# Mutating a nanobody against a Streptomyces PASTA domain-containing protein

The target is a PASTA domain-containing protein from Streptomyces, possibly just one domain of it. The site combines a helical surface, bearing exposed tryptophans and charged side chains, with neighbouring loops and strands.

Target sequence: MSDAEKNEPLPRMSKDKAESWAAHWAGSMARTAEAKLVAGDEKATFTDCLGKGGESADDGRFTLRYSVKAVLPKDRQADGIRAIKDELQKQGFEIQGYRSDPAVKPVNLVDARHPKDRQAVTAEDLDDTSILLVVRTPCLLPPDAEQQEF

Starting nanobody (VHH, 126 residues): EVQLQASGGGLVQAGGSLRLSCAASGRTFDVYTMAWFRQAPGKEREFVTAIDWDGDSTSYTDSVKGRFTISRDNAKNTVYLEMNSLKPEDTAVYYCATVFQFPFDPELLKSRKFYWGQGTQVTVSS

The predicted pose of the binder on its target:
Amino acid sequence: MSDAEKNEPLPRMSKDKAESWAAHWAGSMARTAEAKLVAGDEKATFTDCLGKGGESADDGRFTLRYSVKAVLPKDRQADGIRAIKDELQKQGFEIQGYRSDPAVKPVNLVDARHPKDRQAVTAEDLDDTSILLVVRTPCLLPPDAEQQEF
Amino acid sequence: EVQLQASGGGLVQAGGSLRLSCAASGRTFDVYTMAWFRQAPGKEREFVTAIDWDGDSTSYTDSVKGRFTISRDNAKNTVYLEMNSLKPEDTAVYYCATVFQFPFDPELLKSRKFYWGQGTQVTVSS
């Protein structure tokens, strides 16, 4: 891997803005599935990210994993997750995995990644009354951080 | 599928004002960057302005700065373009467009695939 590839400028976004975006995106997926977000169930985890060659950095770069439940009755979960899959494809996501199979749990799952922006999302059955929505950001740098070179 | 309809164009004297609207349907509007482009006869379609998903960041081409204002109302699935101090060189078909971009970066918008609406004609007479 070349020095230029290791040191490509990271996209910039504050942790607060990243969480706002992820929450907003989860809401959009819930509306597409005709599911209702469970208020107060939101979970946000920030993790340090590595360079493309696996390098550690101390410049404040992070990824965000955001998850939330949404109410969707069992008999509507297949259609809801298919609707999310179809909308993600229209939005330019690559579908990494999709299942609607009663013999396997979770019965319904979509896992997708945007090839250019590298945002990733998952939607899957959680139980007979709900689905789980997960949004993950790419590696982001806070706006005022100086990007560490490798 | 995104369906976008621009409206509000018309004939106006130089120095006048117009407000364009772009209504979105058939999808979730509020995750997209929204943009206006315009195309004059015999010219290529050109970028005019863009606004990020929450309205927090905007970008304008130099020739319209200070005269045009983009805004959005996510509750109504609508983006607006207020055009003031219009000049004959603003005459064009104006198109609204959506693009998915995370995070918003106006310098990289040109390289993205836009989803286009139907245009509305703006004619500015001298």

All structures and binding outcomes here are computed, not measured in the lab. Numbering is sequential along each chain, not by an antibody scheme.

Initially, the binder's CDR1 lies by target His24, Trp25 and Arg31. CDR2 sets Trp53 against target Trp21 and pairs aspartates with Lys17, while CDR3 reaches from target Trp25 across to Met13 and Asp117. Each mutant is made from and compared with the reference, the best design so far.

## Thr28Ser

Binder Thr28, in CDR1, only grazes target Ser28, Thr32, Glu87 and Gln91. The binder with Thr28Ser is predicted to be a comparable hit to the reference, which stays unchanged. The serine hydrogen-bonds to target Glu87 and Gln91, but binder Tyr115 loses its bond to the target's Lys90 backbone, so gain and loss may cancel.

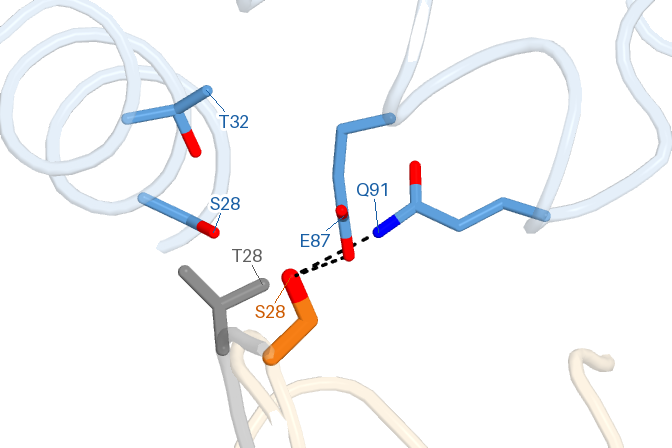
Thr28Ser near target Ser28, Thr32, Glu87 and Gln91, with the old side chain gray, the new one orange and target residues blue. Only one of the repeated predictions is pictured each time, with dashes for its possible hydrogen bonds; the discussion ignores those that don't recur across predictions.

## Arg27Ile + Thr28Ser + Phe100Gln

In CDR1, binder Arg27 brushes target Glu87 and Thr28 makes its same light contacts. CDR3's Phe100 rests against target Trp21, Trp25, Phe93 and His114. In silico, this combination should raise affinity, and it becomes the reference.

Ile27 still only brushes Glu87, but binder Ser28 hydrogen-bonds to target Thr32 and Glu87, and the binder's Gly26 backbone bonds to target Lys90. Gln100 lies against target Trp25 and Gln91, while binder Phe102 loses its packing on Asp117. A better-seated CDR1 may explain the gain, though this mutant cannot divide the credit.

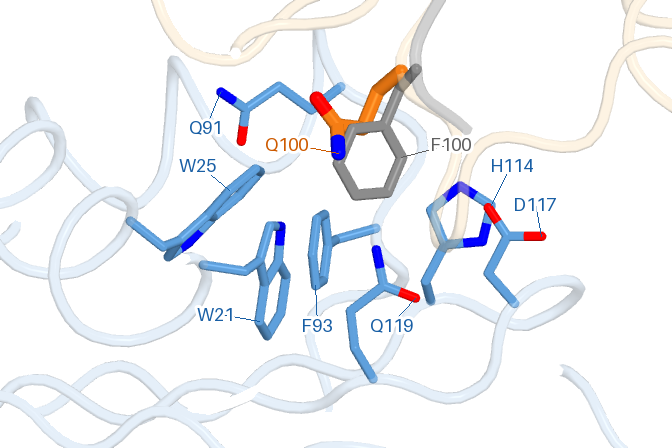
Phe100Gln among target Trp21, Trp25, Gln91, Phe93 and His114.

## Gln101Asp

Binder Gln101, in CDR3, makes only glancing contact with target Asp117. With Gln101Asp included, the binder is expected to underperform the reference badly, so the glutamine stays. No reliable binding pose emerges. A carboxylate beside Asp117 probably brings repulsion, which a neutral amide avoids.

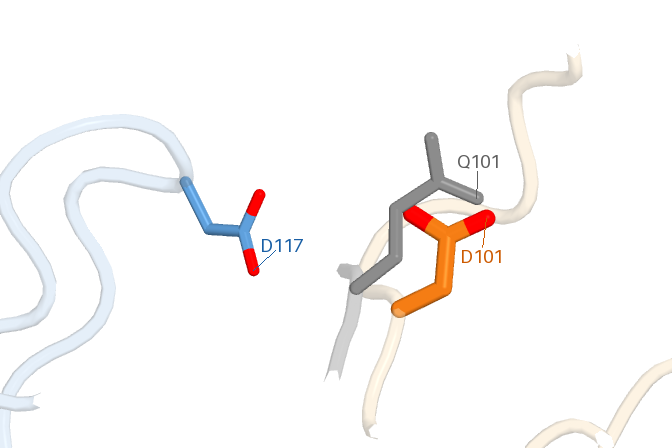
Gln101Asp beside target Asp117.

## Phe102Tyr

Binder Phe102, in CDR3, nestles among target Met13, Trp21, Gln119, Pro138 and Leu140, and its backbone hydrogen-bonds to Asp117. Should Phe102Tyr be made, predicted recognition deteriorates sharply, and the mutation is dropped. The complex cannot be modelled with confidence. This largely hydrophobic pocket seems closely matched to phenylalanine, and may offer neither room nor a partner for a hydroxyl.

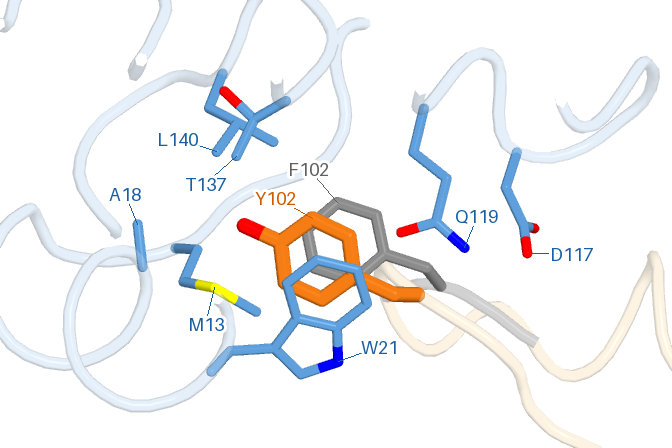
Phe102Tyr with target Met13, Trp21, Asp117, Gln119 and Leu140.

## Arg112Gln

Binder Arg112, in CDR3, forms a salt bridge with target Asp117 and lies against Lys116 despite their like charges. The Arg112Gln binder is predicted to be a far weaker hit and is discarded. Its placement on the target is uncertain. Glutamine removes the charge clash but also the salt bridge, which suggests that the bridge matters more.

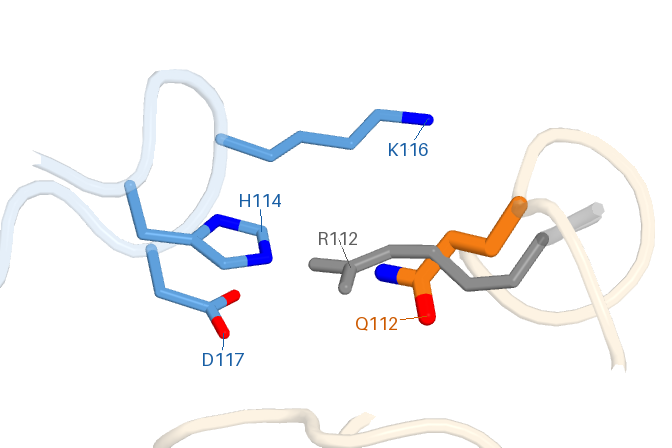
Arg112Gln near target His114, Lys116 and Asp117.

## Ser28Ala + Val31Arg + Tyr115Ser

Binder Ser28 hydrogen-bonds to target Thr32 and Glu87, Val31 in CDR1 leans on target Trp25, and Tyr115 in CDR3 bonds to the target's Lys90 backbone. In silico, the trio should lower affinity greatly, and none is kept. No dependable pose results. Losing the serine hydroxyl, crowding Trp25 with arginine and shortening Tyr115 could each contribute.

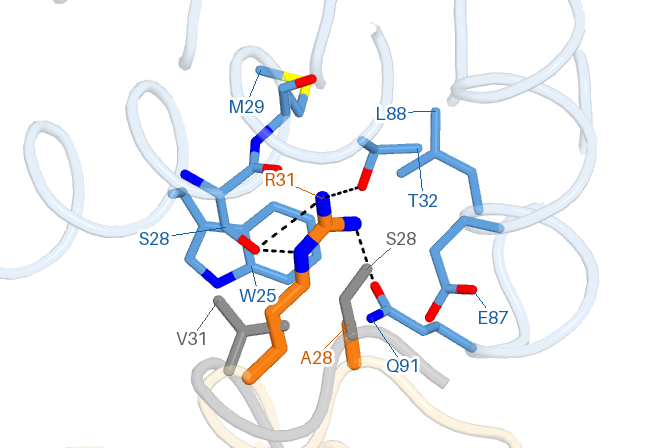
Val31Arg and Ser28Ala near target Trp25, Thr32, Glu87 and Gln91.

## Val31Ala + Tyr32Leu + Phe102Leu

Binder Val31 touches target Trp25, neighbouring Tyr32 hydrogen-bonds to Glu87 and rests on Gln91, and Phe102 fills the pocket by Met13 and Trp21. With these mutations, the binder is expected to fall far behind the reference, which stands. The docking becomes unreliable. Smaller side chains plausibly leave gaps, and leucine cannot supply tyrosine's hydrogen bond, but no single mutation can be blamed.

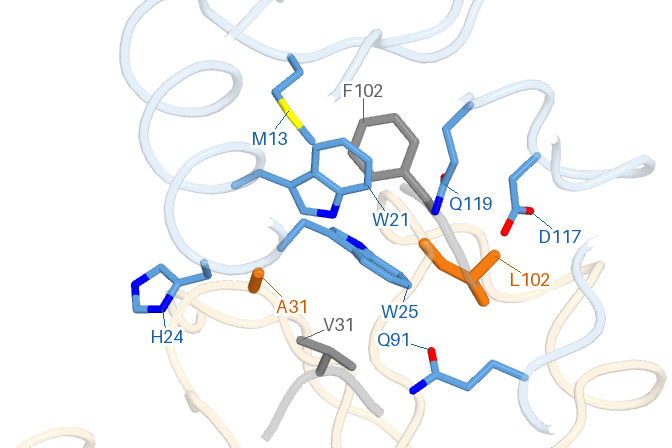
Phe102Leu and Val31Ala with target Met13, Trp21, His24 and Trp25.

## Leu108Arg

Binder Leu108, in CDR3, has no consistent contact with the target. With Leu108Arg, predicted recognition improves, and this mutant becomes the reference. The arginine just reaches target Asp117, too lightly for contacts to explain the gain. Longer-range attraction to that aspartate is one possibility.

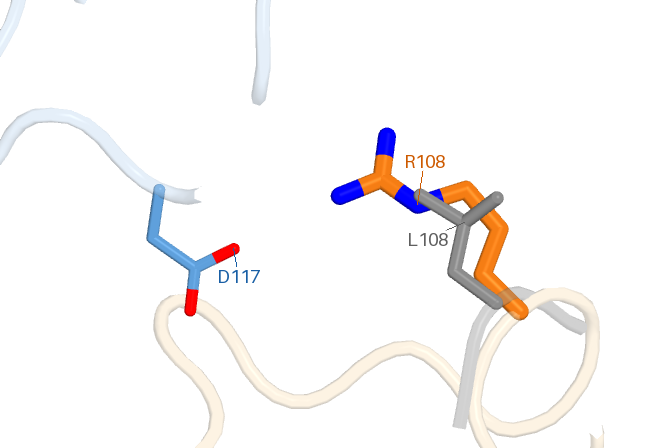
Leu108Arg near target Asp117.

## Val31Ile

Binder Val31 sits against the ring of target Trp25. The binder with Val31Ile is predicted to be a weaker hit, so valine stays. Isoleucine keeps that contact and adds target Ser28, but the binder's own Ser28 loses its packing on Glu87 and its side-chain hydrogen bonds to Thr32 and Glu87. The extra bulk probably nudges CDR1 out of position.

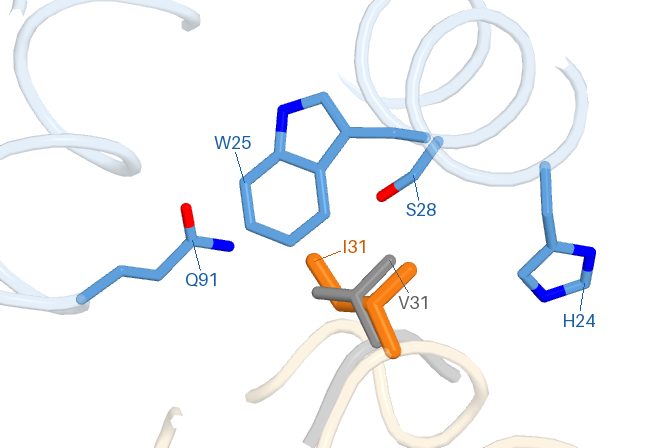
Val31Ile beside target His24, Trp25, Ser28 and Gln91.

## Ile27Arg

This reverts binder Ile27, which only skims target Glu87, to the starting residue. In silico, Ile27Arg should lower affinity, so isoleucine is retained.

Arginine forms a salt bridge with target Glu34 and bonds to the Thr32 backbone. Binder Asp56 also pairs with target Lys17, and Gln100 bonds to Gln91. However, the binder loses its backbone bonds from Gly26 to Lys90 and from Ser28 to Glu87, plus Ser28's bond to Thr32. The loop's seating apparently outweighs new salt bridges, which supports a role for Ile27 in the earlier gain.

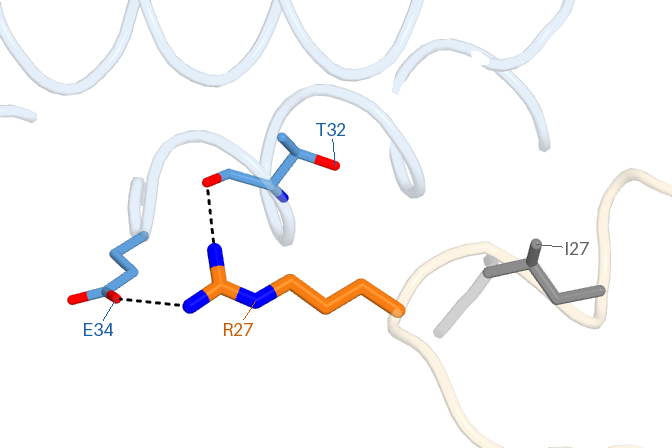
Ile27Arg with target Thr32 and Glu34, the old binder superimposed on the new pose.

## Asp54Asn + Ser111Thr + Arg112Trp

Binder Asp54, in CDR2, pairs with target Lys17. In CDR3, Ser111 grazes target Lys116 and Arg112 pairs with Asp117. With this set included, the binder is expected to trail the reference by a wide margin, and it is rejected. No trustworthy pose is found. Losing Arg112's salt bridge could be enough, given Arg112Gln, so the cost of the other mutations is unknown.

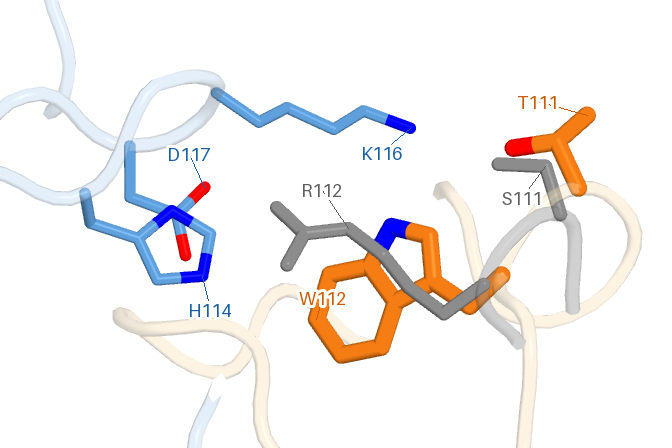
Arg112Trp and Ser111Thr near target His114, Lys116 and Asp117, the mutant superimposed on the earlier design's pose.

## Val31Pro

Binder Val31 again starts from its contact with target Trp25. Should Val31Pro be made, predicted recognition deteriorates severely, so the reference stands.

Proline packs against target Trp21, His24 and Trp25, and binder Phe29 moves onto target Trp25, Ser28 and Met29. Meanwhile, the same Gly26 and Ser28 bonds that Ile27Arg broke disappear. Proline's constrained backbone probably reshapes CDR1, and the added hydrophobic contact does not compensate.

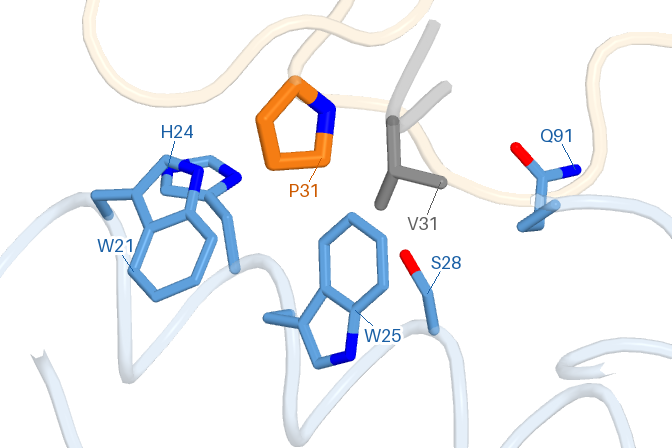
Val31Pro near target Trp21, His24, Trp25, Ser28 and Gln91.

## Arg112Phe

Binder Arg112 lies along target Lys116 while pairing with Asp117. The Arg112Phe binder is predicted to be a much weaker hit and is not kept. The model settles on no convincing complex. A ring might pack against lysine's aliphatic stem, but it cannot balance the aspartate's charge.

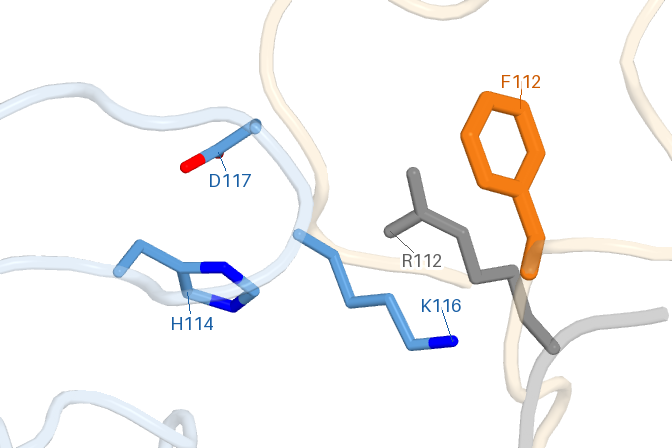
Arg112Phe beside target His114, Lys116 and Asp117.

## Tyr115Leu

Binder Tyr115 hydrogen-bonds to the backbone of target Lys90. In silico, Tyr115Leu should leave affinity about the same, and the reference keeps tyrosine. Leucine makes no lasting target contact, and binder Ser28 loses its bond to target Thr32. Both hydrogen bonds therefore look dispensable, perhaps because water readily replaces them.

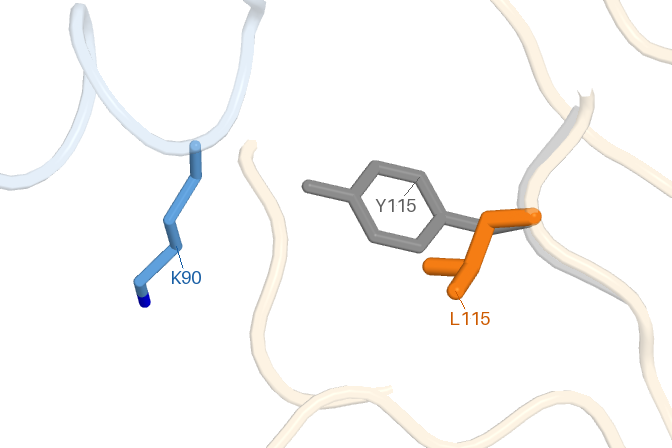
Tyr115Leu near target Lys90.

## Arg112Leu

Here leucine replaces binder Arg112, the neighbour of target Lys116 and partner of Asp117. With Arg112Leu included, the binder is expected to underperform the reference heavily, so arginine remains. The pose is again uncertain. Polar, aromatic and aliphatic replacements all fare alike, pointing to the lost positive charge as the likely cause.

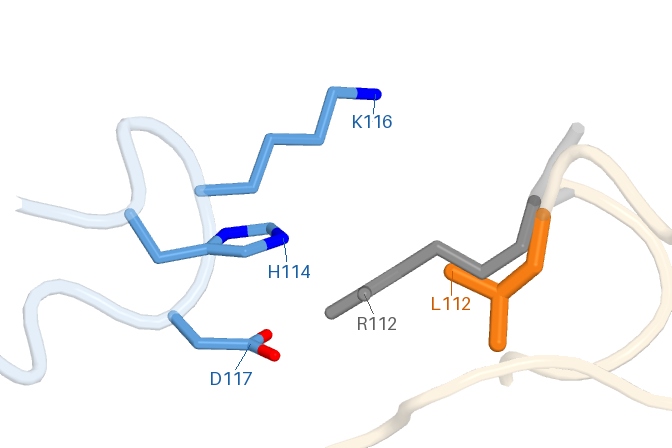
Arg112Leu with target His114, Lys116 and Asp117.

## Tyr32Asn

Binder Tyr32, in CDR1, rests its ring on target Gln91. Should Tyr32Asn be made, predicted recognition improves, and this mutant becomes the reference.

Asparagine hydrogen-bonds to Gln91, as does the binder's Ser28 backbone, and Ile27 now packs against target Lys90 and Gln91. The bonds from binder Ser28 to target Thr32 and from binder Asp30 to target Ser28 are lost. A compact amide probably lets CDR1 settle closer while giving Gln91 a polar partner, which the leucine tried earlier cannot provide.

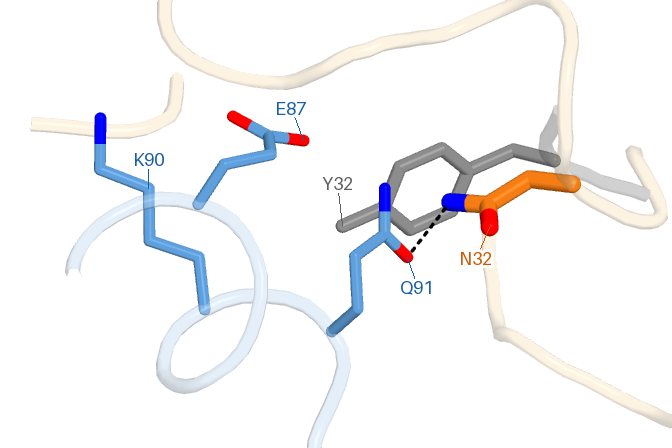
Tyr32Asn near target Glu87, Lys90 and Gln91.

## Ser111Asn

Binder Ser111, in CDR3, has only slight contact with target Lys116. The binder with Ser111Asn is predicted to be a comparable hit, so the reference is unchanged. Asparagine touches Lys116 just as lightly, suggesting that this peripheral position contributes little.

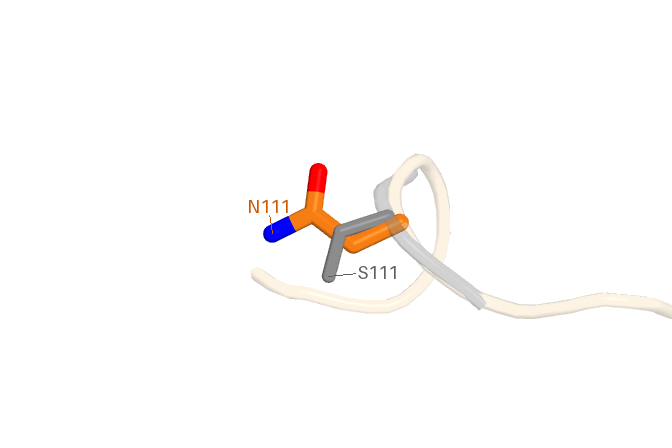
Ser111Asn, with no target residue close enough to be drawn.

## The resulting design and what the target wants

The best design carries Arg27Ile + Thr28Ser + Tyr32Asn + Phe100Gln + Leu108Arg. It is predicted to bind far better than the starting nanobody, with a confidently modelled interface.

Final sequence: EVQLQASGGGLVQAGGSLRLSCAASGISFDVNTMAWFRQAPGKEREFVTAIDWDGDSTSYTDSVKGRFTISRDNAKNTVYLEMNSLKPEDTAVYYCATVQQFPFDPERLKSRKFYWGQGTQVTVSS

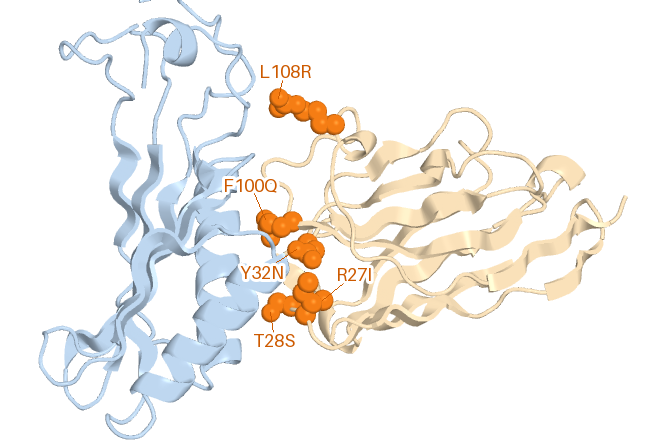
The final complex, with the target pale blue, the binder pale orange and side chains that differ from the start as orange spheres.

In CDR3, the predictions favor phenylalanine at binder position 102, filling the pocket by target Met13 and Trp21, and arginine at 112, paired with target Asp117. Near that aspartate they also prefer neutral Gln101 to an acid, and Arg108 to leucine. Gln100 fits against target Trp25, though its contribution is never isolated. Positions 111 and 115 tolerate the single mutations tried.

In CDR1, they favor a loop seated against target Glu87, Lys90 and Gln91, with hydrophobic Ile27, small polar residues at 28 and 32, and compact Val31 on target Trp25. Binder Asp30 pairs with target Arg31, Trp53 packs against Trp21 and His24, and the CDR2 aspartates meet Lys17, but none of these is tested alone.

The predictions argue against adding a hydroxyl at 102, removing the charge at 112, placing an acid at 101, or using extra bulk or proline at 31. New contacts that unseat CDR1 are expected to cost more than they gain.